Student: The target is a thiol-disulfide isomerase or thioredoxin from Natronoarchaeaceae: MTVTLKDFYADWCGPCKTQDPILEEIEEEWEDRFDLEKVNVDEQQDIANEYQVRSLPTLIVENEDGIVERFVGVTQREDIEDALESAGA

The starting nanobody, numbered sequentially, is: QVQLQESGGGLVQAGGSLRLSCAASGNDFQSLRDGWYRQAPGKEREFVAAIYLGGNTNYADSVKGRFTISRDNAKNTVYLQMNSLKPEDTAVYYCASSLDTYWGQGTQVTVSS

A model of the two together, with the target as the first chain:
């Protein structure tokens, strides 16, 4: 399964800055087990609209079958890792 | 899992002022748009004011120049400063967050003659 974690953010989003180091730690430990896609909602409005993003950060874990999990707001490492495993990473 | 709680409503004489607050709790997040709505007895809920992520604001014509929406991102709280209140402003005021996804329970504002 190709597993993607989409991180919807904006440059001036305070909670997004809290989320960033958590994602960096996961990416370092999980390496090539999933793809991290950072989506700036000010630059990629079409993608943000497609996923119906209404607040930031929004994390979406998806695989070839579709969306596995959606998180709104700062999300802790354990919850993200559980979703990645559920998606097949 | 976002919960909104309004406060600051009450009884005030015409010409007076009130400041409403809407505090959000739950995961730490920043809304793309917050707003205030109101509903008077026997009428439909109507838009009052909105504030967007970048700070831009929008107001209903009936409140322009009298009401000011603002946001304190550190407290995750949205405010509505209401000046020069009129009896027709009497309503239950609701805050909404994240493009009207989450709603508070409302706070009563009563403006007497």
């Amino acid at each position: 399964m190709t597993v993607t974690l989409k991180d919807f953010y904006a440059d001036w989003c305070g909670p997004c800055k809290t989320q960033d180091p958590i994602l960096e730690e996961i990416e370092e430990e999980w390496e090539d087990r999933f793809d991290l896609e950072k989506v700036n909602v000010d630059e990629q409005q079409d993608i943000a609209n497609e996923y119906q993003v209404r607040s930031l950060p929004t994390l979406i874990v998806e695989n070839e079958d579709g969306i596995v999990e959606r998180f709104v707001g700062v999300t802790q490492r354990e919850d993200i890792e559980d979703a990645l495993e559920s998606a097949g990473a | 899992q976002v919960q909104l709680q309004e406060s600051g409503g009450g009884l005030v004489q015409a010409g007076g002022s009130l400041r409403l607050s809407c505090a959000a709790s739950g995961n730490d997040f920043q809304s793309l748009r917050d707003g205030w709505y109101r509903q008077a007895p026997g009428k439909e809920r109507e838009f009052v004011a909105a504030i967007y992520l970048g700070g831009n604001t929008n107001y209903a014509d009936s409140v322009k120049g009298r009401f000011t929406i603002s946001r304190d991102n550190a407290k995750n709280t949205v405010y509505l400063q209401m000046n020069s209140l009129k009896p027709e402003d009497t309503a239950v005021y609701y805050c909404a967050s994240s493009l009207d996804t989450y709603w508070g329970q409302g706070t009563q504002v009563t403006v007497s003659s």

Tutor: Every structure and effect here comes from computation rather than measurement.

Student: Is the variant with N27L and L32Y predicted to bind more strongly than the starting design?

Tutor: No, far more weakly. In the original CDR1, Asn27 hydrogen-bonds to the backbone of target Val72, and Leu32 lies against target Val53, Arg54 and Leu56. Leucine's side chain cannot hydrogen-bond and tyrosine may be too bulky, but the variant has no reliable placement to check.

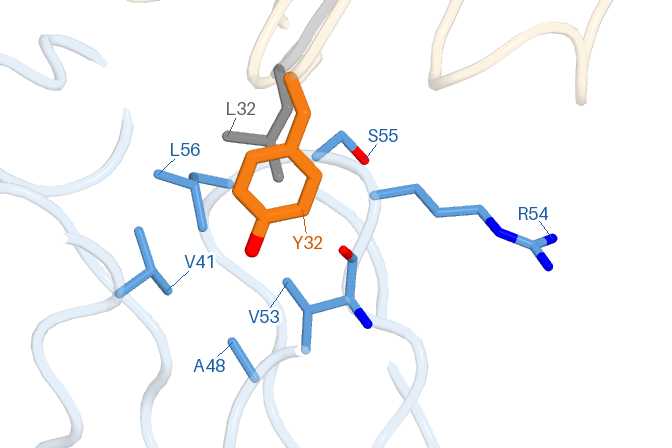
L32Y, laid onto the earlier pose near target Val53, Arg54 and Leu56, with the old side chain gray, the new orange and target residues blue. Dashes in these pictures mark polar contacts in a single prediction; the discussion ignores those that don't recur across predictions.

Student: Is T101R bad news for predicted binding?

Tutor: Yes, it is. Thr101 in CDR3 hydrogen-bonds to target Arg54, so an arginine here may meet a like charge, though the resulting pose is uncertain.

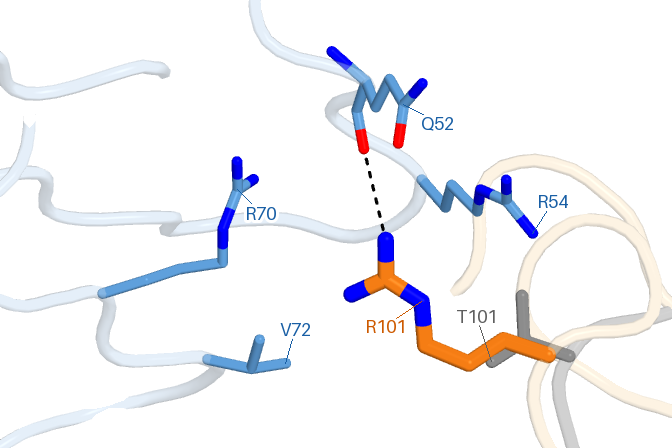
T101R near target Gln52, Arg54 and Arg70.

Student: Suppose I introduce Q30V and S98A. What happens to modelled binding?

Tutor: It decreases, so the starting design remains the current lead. Gln30 in CDR1 touches target Pro15, and Ser98 in CDR3 touches target Arg54. Both lose polar groups, but without a dependable structure neither can be singled out.

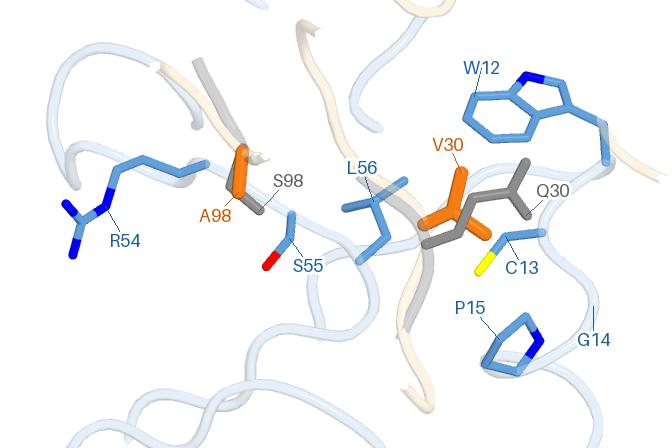
Q30V and S98A with target Pro15, Arg54 and Leu56.

Student: With F29W, is the binder expected to become less sticky?

Tutor: No, about equally sticky, and Phe29 stays. In CDR1, it rests on target Ser55. Tryptophan also reaches target Val72 and Gly73, but binder Gln30 loses target Pro15, perhaps cancelling the gain.

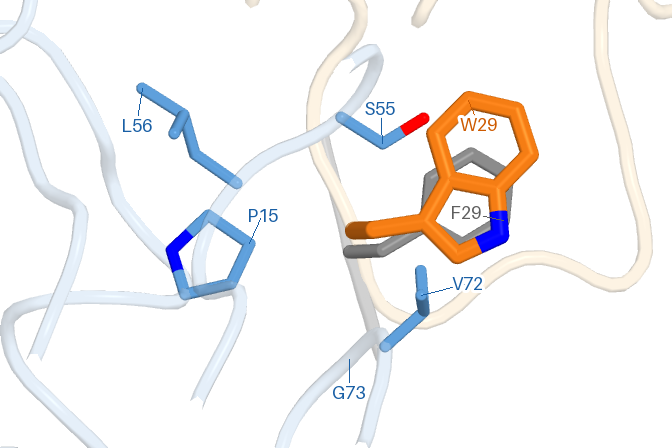
F29W near target Ser55, Val72 and Gly73.

Student: Weaker or stronger in the predictions: the binder with L53F and L99F?

Tutor: Stronger, and this becomes the current lead. In CDR2, Phe53 trades leucine's contact with target Leu56 for Trp12, Val41 and Asp42. In CDR3, Phe99 lies against target Arg54 as leucine did, and binder Leu32 gains target Trp12 and Ser55. Aromatic rings pair well with both tryptophan and arginine, so either mutation could be responsible.

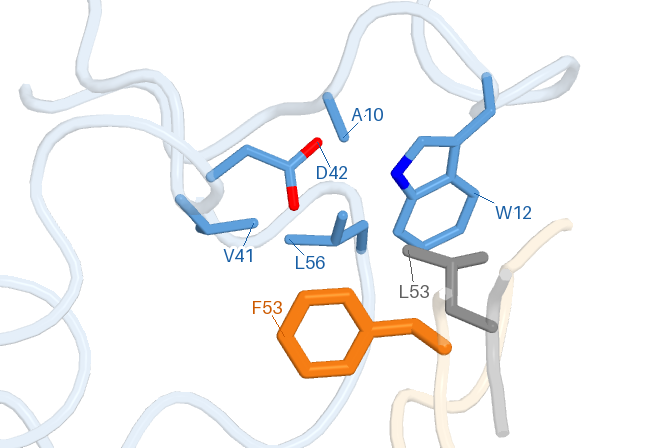
L53F near target Trp12, Val41 and Asp42.

Student: Claim: F99L with T101R gives a better predicted binder than the current lead. Agree or disagree?

Tutor: Disagree; it is predicted to bind far worse, with no trustworthy pose. Target Arg54 loses its aromatic neighbour, and its threonine partner again becomes a positive residue that may repel it.

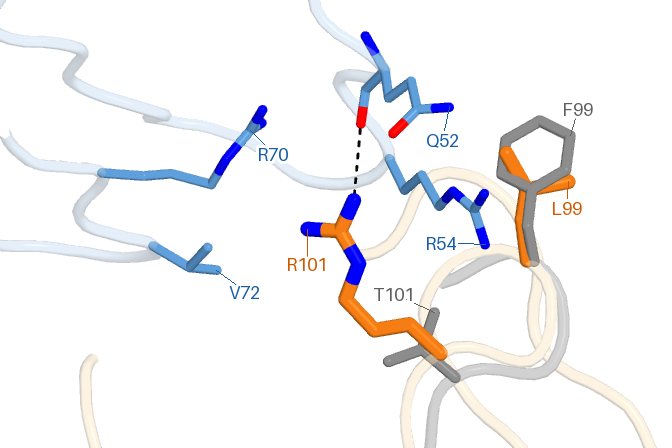
F99L and T101R near target Arg54 and Arg70.

Student: Is the variant with F29R and T101P a stronger binder in the models?

Tutor: No, much weaker, and its placement is unresolved. Arginine puts a charge where Phe29 meets target Ser55, and proline removes the hydroxyl Thr101 offers target Arg54. Either could be costly.

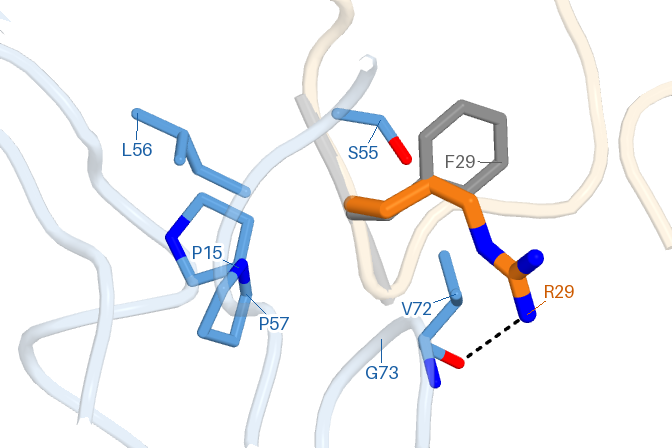
F29R near target Ser55, Pro57 and Val72.

Student: Is Q30V alone bad news for expected binding?

Tutor: No, it's good news, and gives us a new current lead. Valine keeps glutamine's contacts with target Cys13 and Pro15 and its backbone hydrogen bond to Leu56, while adding packing against Trp12 and Leu56. Binder Phe29 also gains target Val72. A compact nonpolar side chain seems to suit this hydrophobic patch. The earlier loss may therefore reflect S98A or the different background.

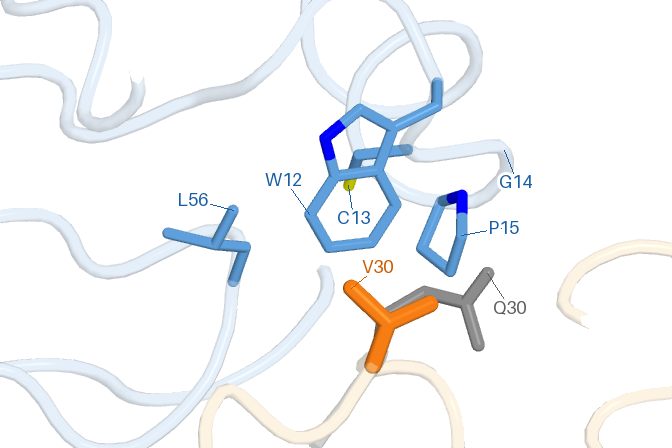
Q30V among target Trp12, Cys13, Pro15 and Leu56.

Student: If I introduce F29M and S31F, what happens to predicted binding?

Tutor: It falls sharply. Met29 keeps target Val72 but swaps Ser55 for Gly73, while CDR1 position 31 only grazes the target with either residue. Binder Ser98 gains a hydrogen bond to target Arg54's backbone, but binder Asp28 loses one to target Val74's, and binder Leu32 leaves target Ser55. CDR1 may be seated less well.

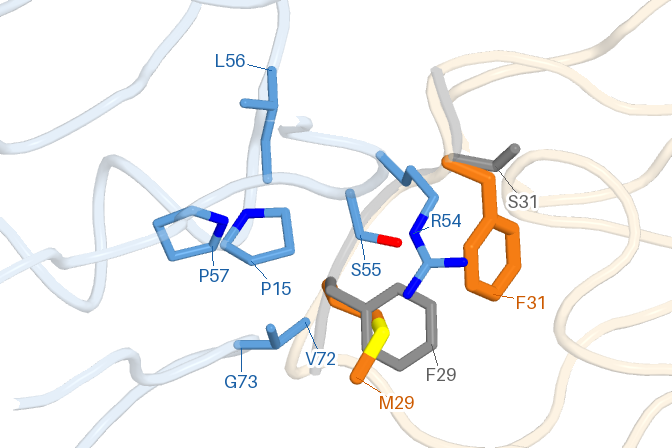
F29M and S31F near target Arg54, Ser55 and Val72.

Student: With F29P and F53R, does the modelled binder become less sticky?

Tutor: No, stickier, so both join the current lead. Pro29 keeps target Ser55 and Val72 and may stiffen the loop. Arg53 retains only target Trp12. Binder Asp100 gains a salt bridge with target Arg54, and binder Asp28 gains target Pro15. Those gains may outweigh Asp28's lost backbone-to-backbone bond with target Val74 and binder Val30's lost packing on target Cys13 and Leu56. Neither mutation can take sole credit.

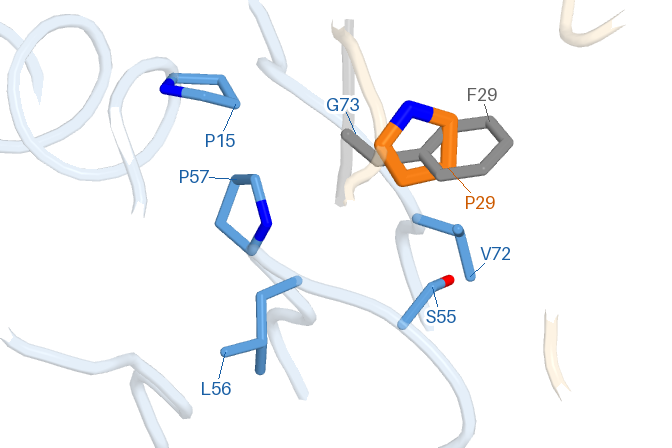
F29P near target Ser55 and Val72.

Student: Weaker or stronger, as computed: R53I with F99L?

Tutor: Far weaker, with no credible pose. The mutations remove the arginine against target Trp12 and the ring against target Arg54. Both could be cation–aromatic pairings, which aliphatic side chains cannot replace.

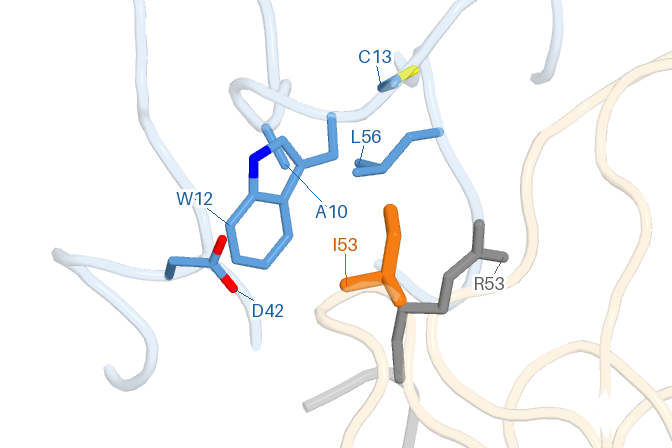
R53I near target Trp12 and Asp42.

Student: Claim: S31L improves predicted binding. Agree or disagree?

Tutor: Disagree; the prediction is far worse, and the binding position becomes uncertain. Ser31 only brushes target Arg54 and Ser55, so its contacts don't explain this. Since the Phe31 variant also suffers, the loop may need something small or polar here.

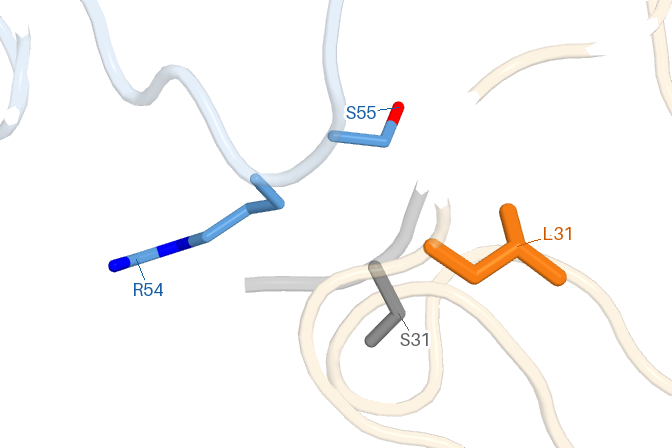
S31L beside target Arg54 and Ser55.

Student: Is the variant with P29S and R53V expected to bind more strongly?

Tutor: No, more weakly. Val53 still meets target Trp12, but Ser29 merely skims the surface where proline sits against target Ser55 and Val72. Binder Asp28 regains its backbone bond with target Val74 and loses target Pro15. Looser packing at 29 is plausible, though valine may contribute.

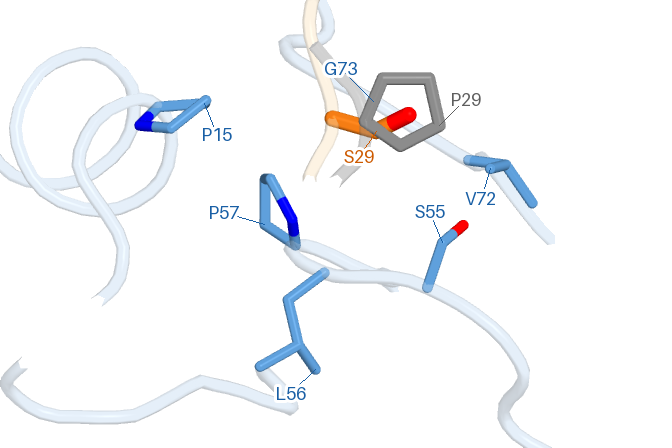
P29S near target Ser55, Pro57 and Val72.

Student: Is S98V bad news for modelled binding?

Tutor: Yes, it weakens. Valine keeps serine's contact with target Arg54 and adds Ser55, but binder Asp100 loses its salt bridge. The branched side chain may disturb the arrangement around Arg54.

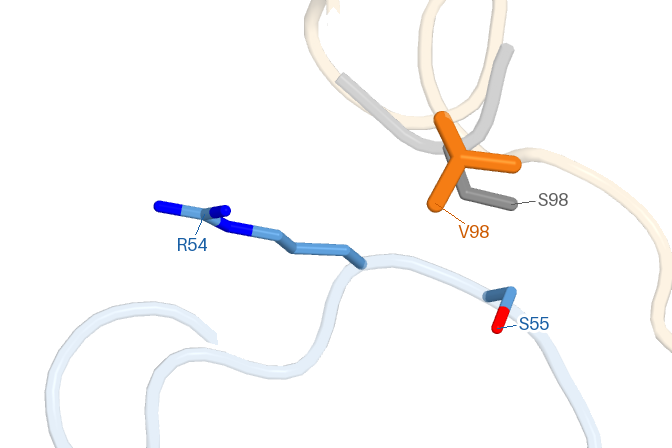
S98V beside target Arg54 and Ser55.

Student: Say I introduce L32I and T101N. What happens to expected binding?

Tutor: It stays about level, and the current lead stands. Ile32 exchanges target Trp12 for Val41, keeping the other contacts and the backbone bond to target Arg54. Asn101 hydrogen-bonds to that arginine, which threonine now hardly reaches. Together these conservative swaps appear tolerated.

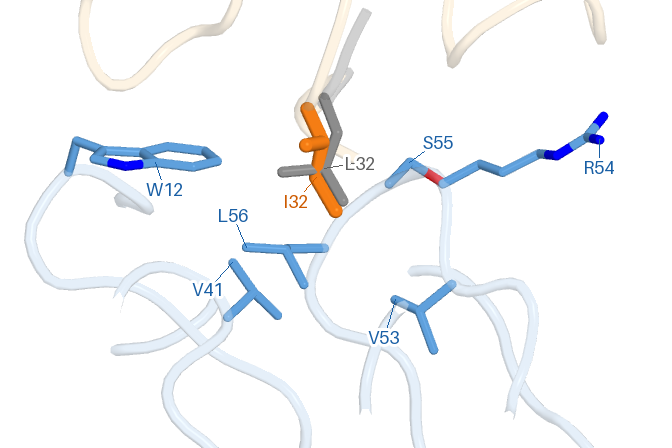
L32I among target Trp12, Val41, Val53 and Leu56.

Student: With F99H, is the binder predicted to become less sticky?

Tutor: Yes, less sticky. Histidine still lies against target Arg54, and binder Thr101 regains its hydrogen bond there, but binder Asp100's salt bridge disappears. The smaller, more polar ring may position the arginine less favorably.

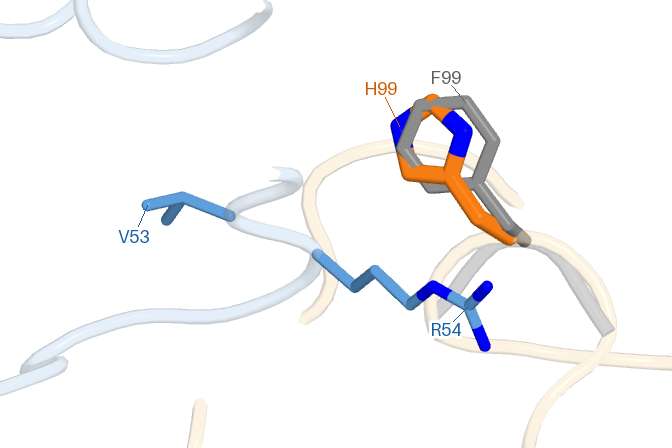
F99H near target Val53 and Arg54.

Student: Weaker or stronger in the models: S98Y with F99Y?

Tutor: Much weaker. Tyr98 meets target Ser55 instead of Arg54, while Tyr99 stays on Arg54. Again binder Thr101's hydrogen bond appears and binder Asp100's salt bridge goes. The added bulk may crowd this spot.

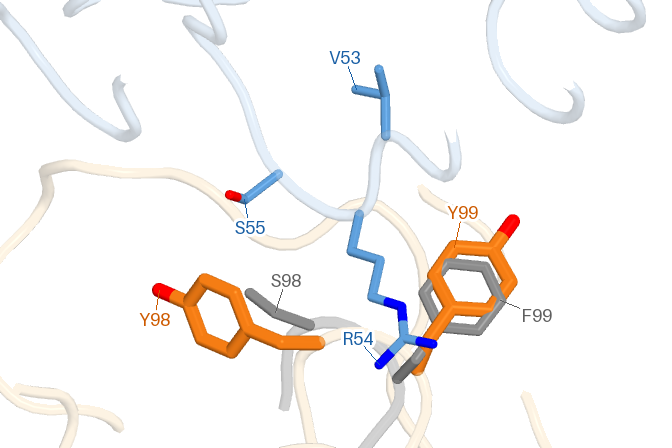
S98Y and F99Y near target Arg54 and Ser55.

Student: Claim: P29V with S98E makes a better predicted binder. Agree or disagree?

Tutor: Disagree; it is predicted to be far worse. Val29 keeps proline's contacts with target Ser55 and Val72. Glu98, despite its charge, leaves target Arg54 and hydrogen-bonds to Ser55, and binder Asp100's salt bridge is lost. That loss may matter, as may giving up proline's rigidity.

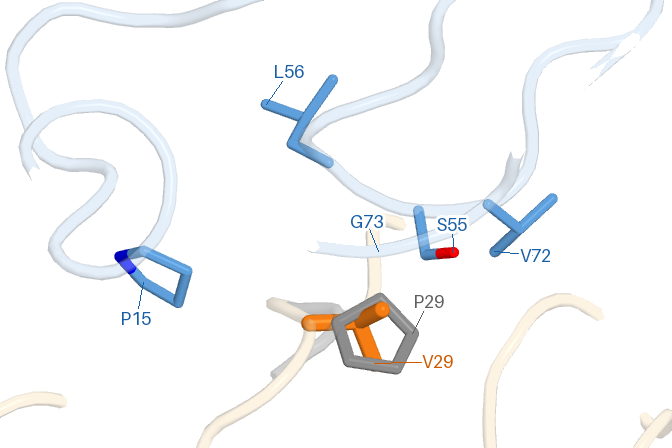
P29V near target Ser55 and Val72.

Student: Which design comes out best overall?

Tutor: The one carrying F29P, Q30V, L53R and L99F. It has a confidently modelled interface and far better predicted binding than the start: QVQLQESGGGLVQAGGSLRLSCAASGNDPVSLRDGWYRQAPGKEREFVAAIYRGGNTNYADSVKGRFTISRDNAKNTVYLQMNSLKPEDTAVYYCASSFDTYWGQGTQVTVSS

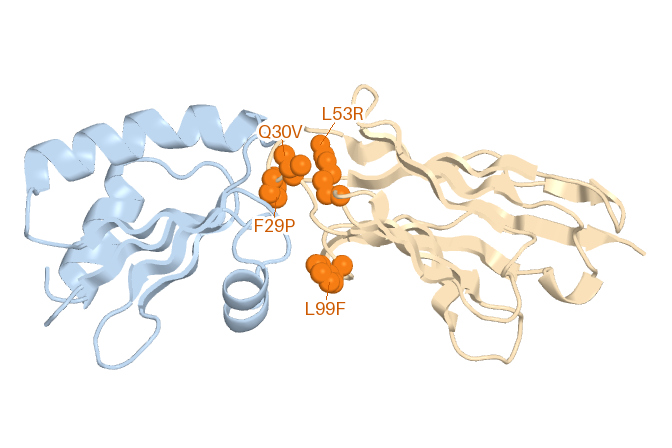
The final complex, with the target pale blue, the binder pale orange and side chains that differ from the start as orange spheres.

Student: What does this target want from a binder?

Tutor: The predictions favor a CDR1 held by hydrogen bonds from Asp28, Val30 and Leu32 to the backbone of target Val74, Leu56 and Arg54, respectively. They favor compact nonpolar side chains there: proline at 29 against target Ser55 and Val72, valine at 30 against target Trp12 and Pro15, and leucine or perhaps isoleucine at 32. In CDR2, the best design sets Arg53 against target Trp12.

Around target Arg54, they favor a small serine at binder position 98, phenylalanine at 99 and a salt bridge from Asp100. They disfavor large hydrophobic residues at 31, anything bigger than serine at 98, and arginine at 101. Extra contacts do not appear to repay the loss of that salt bridge.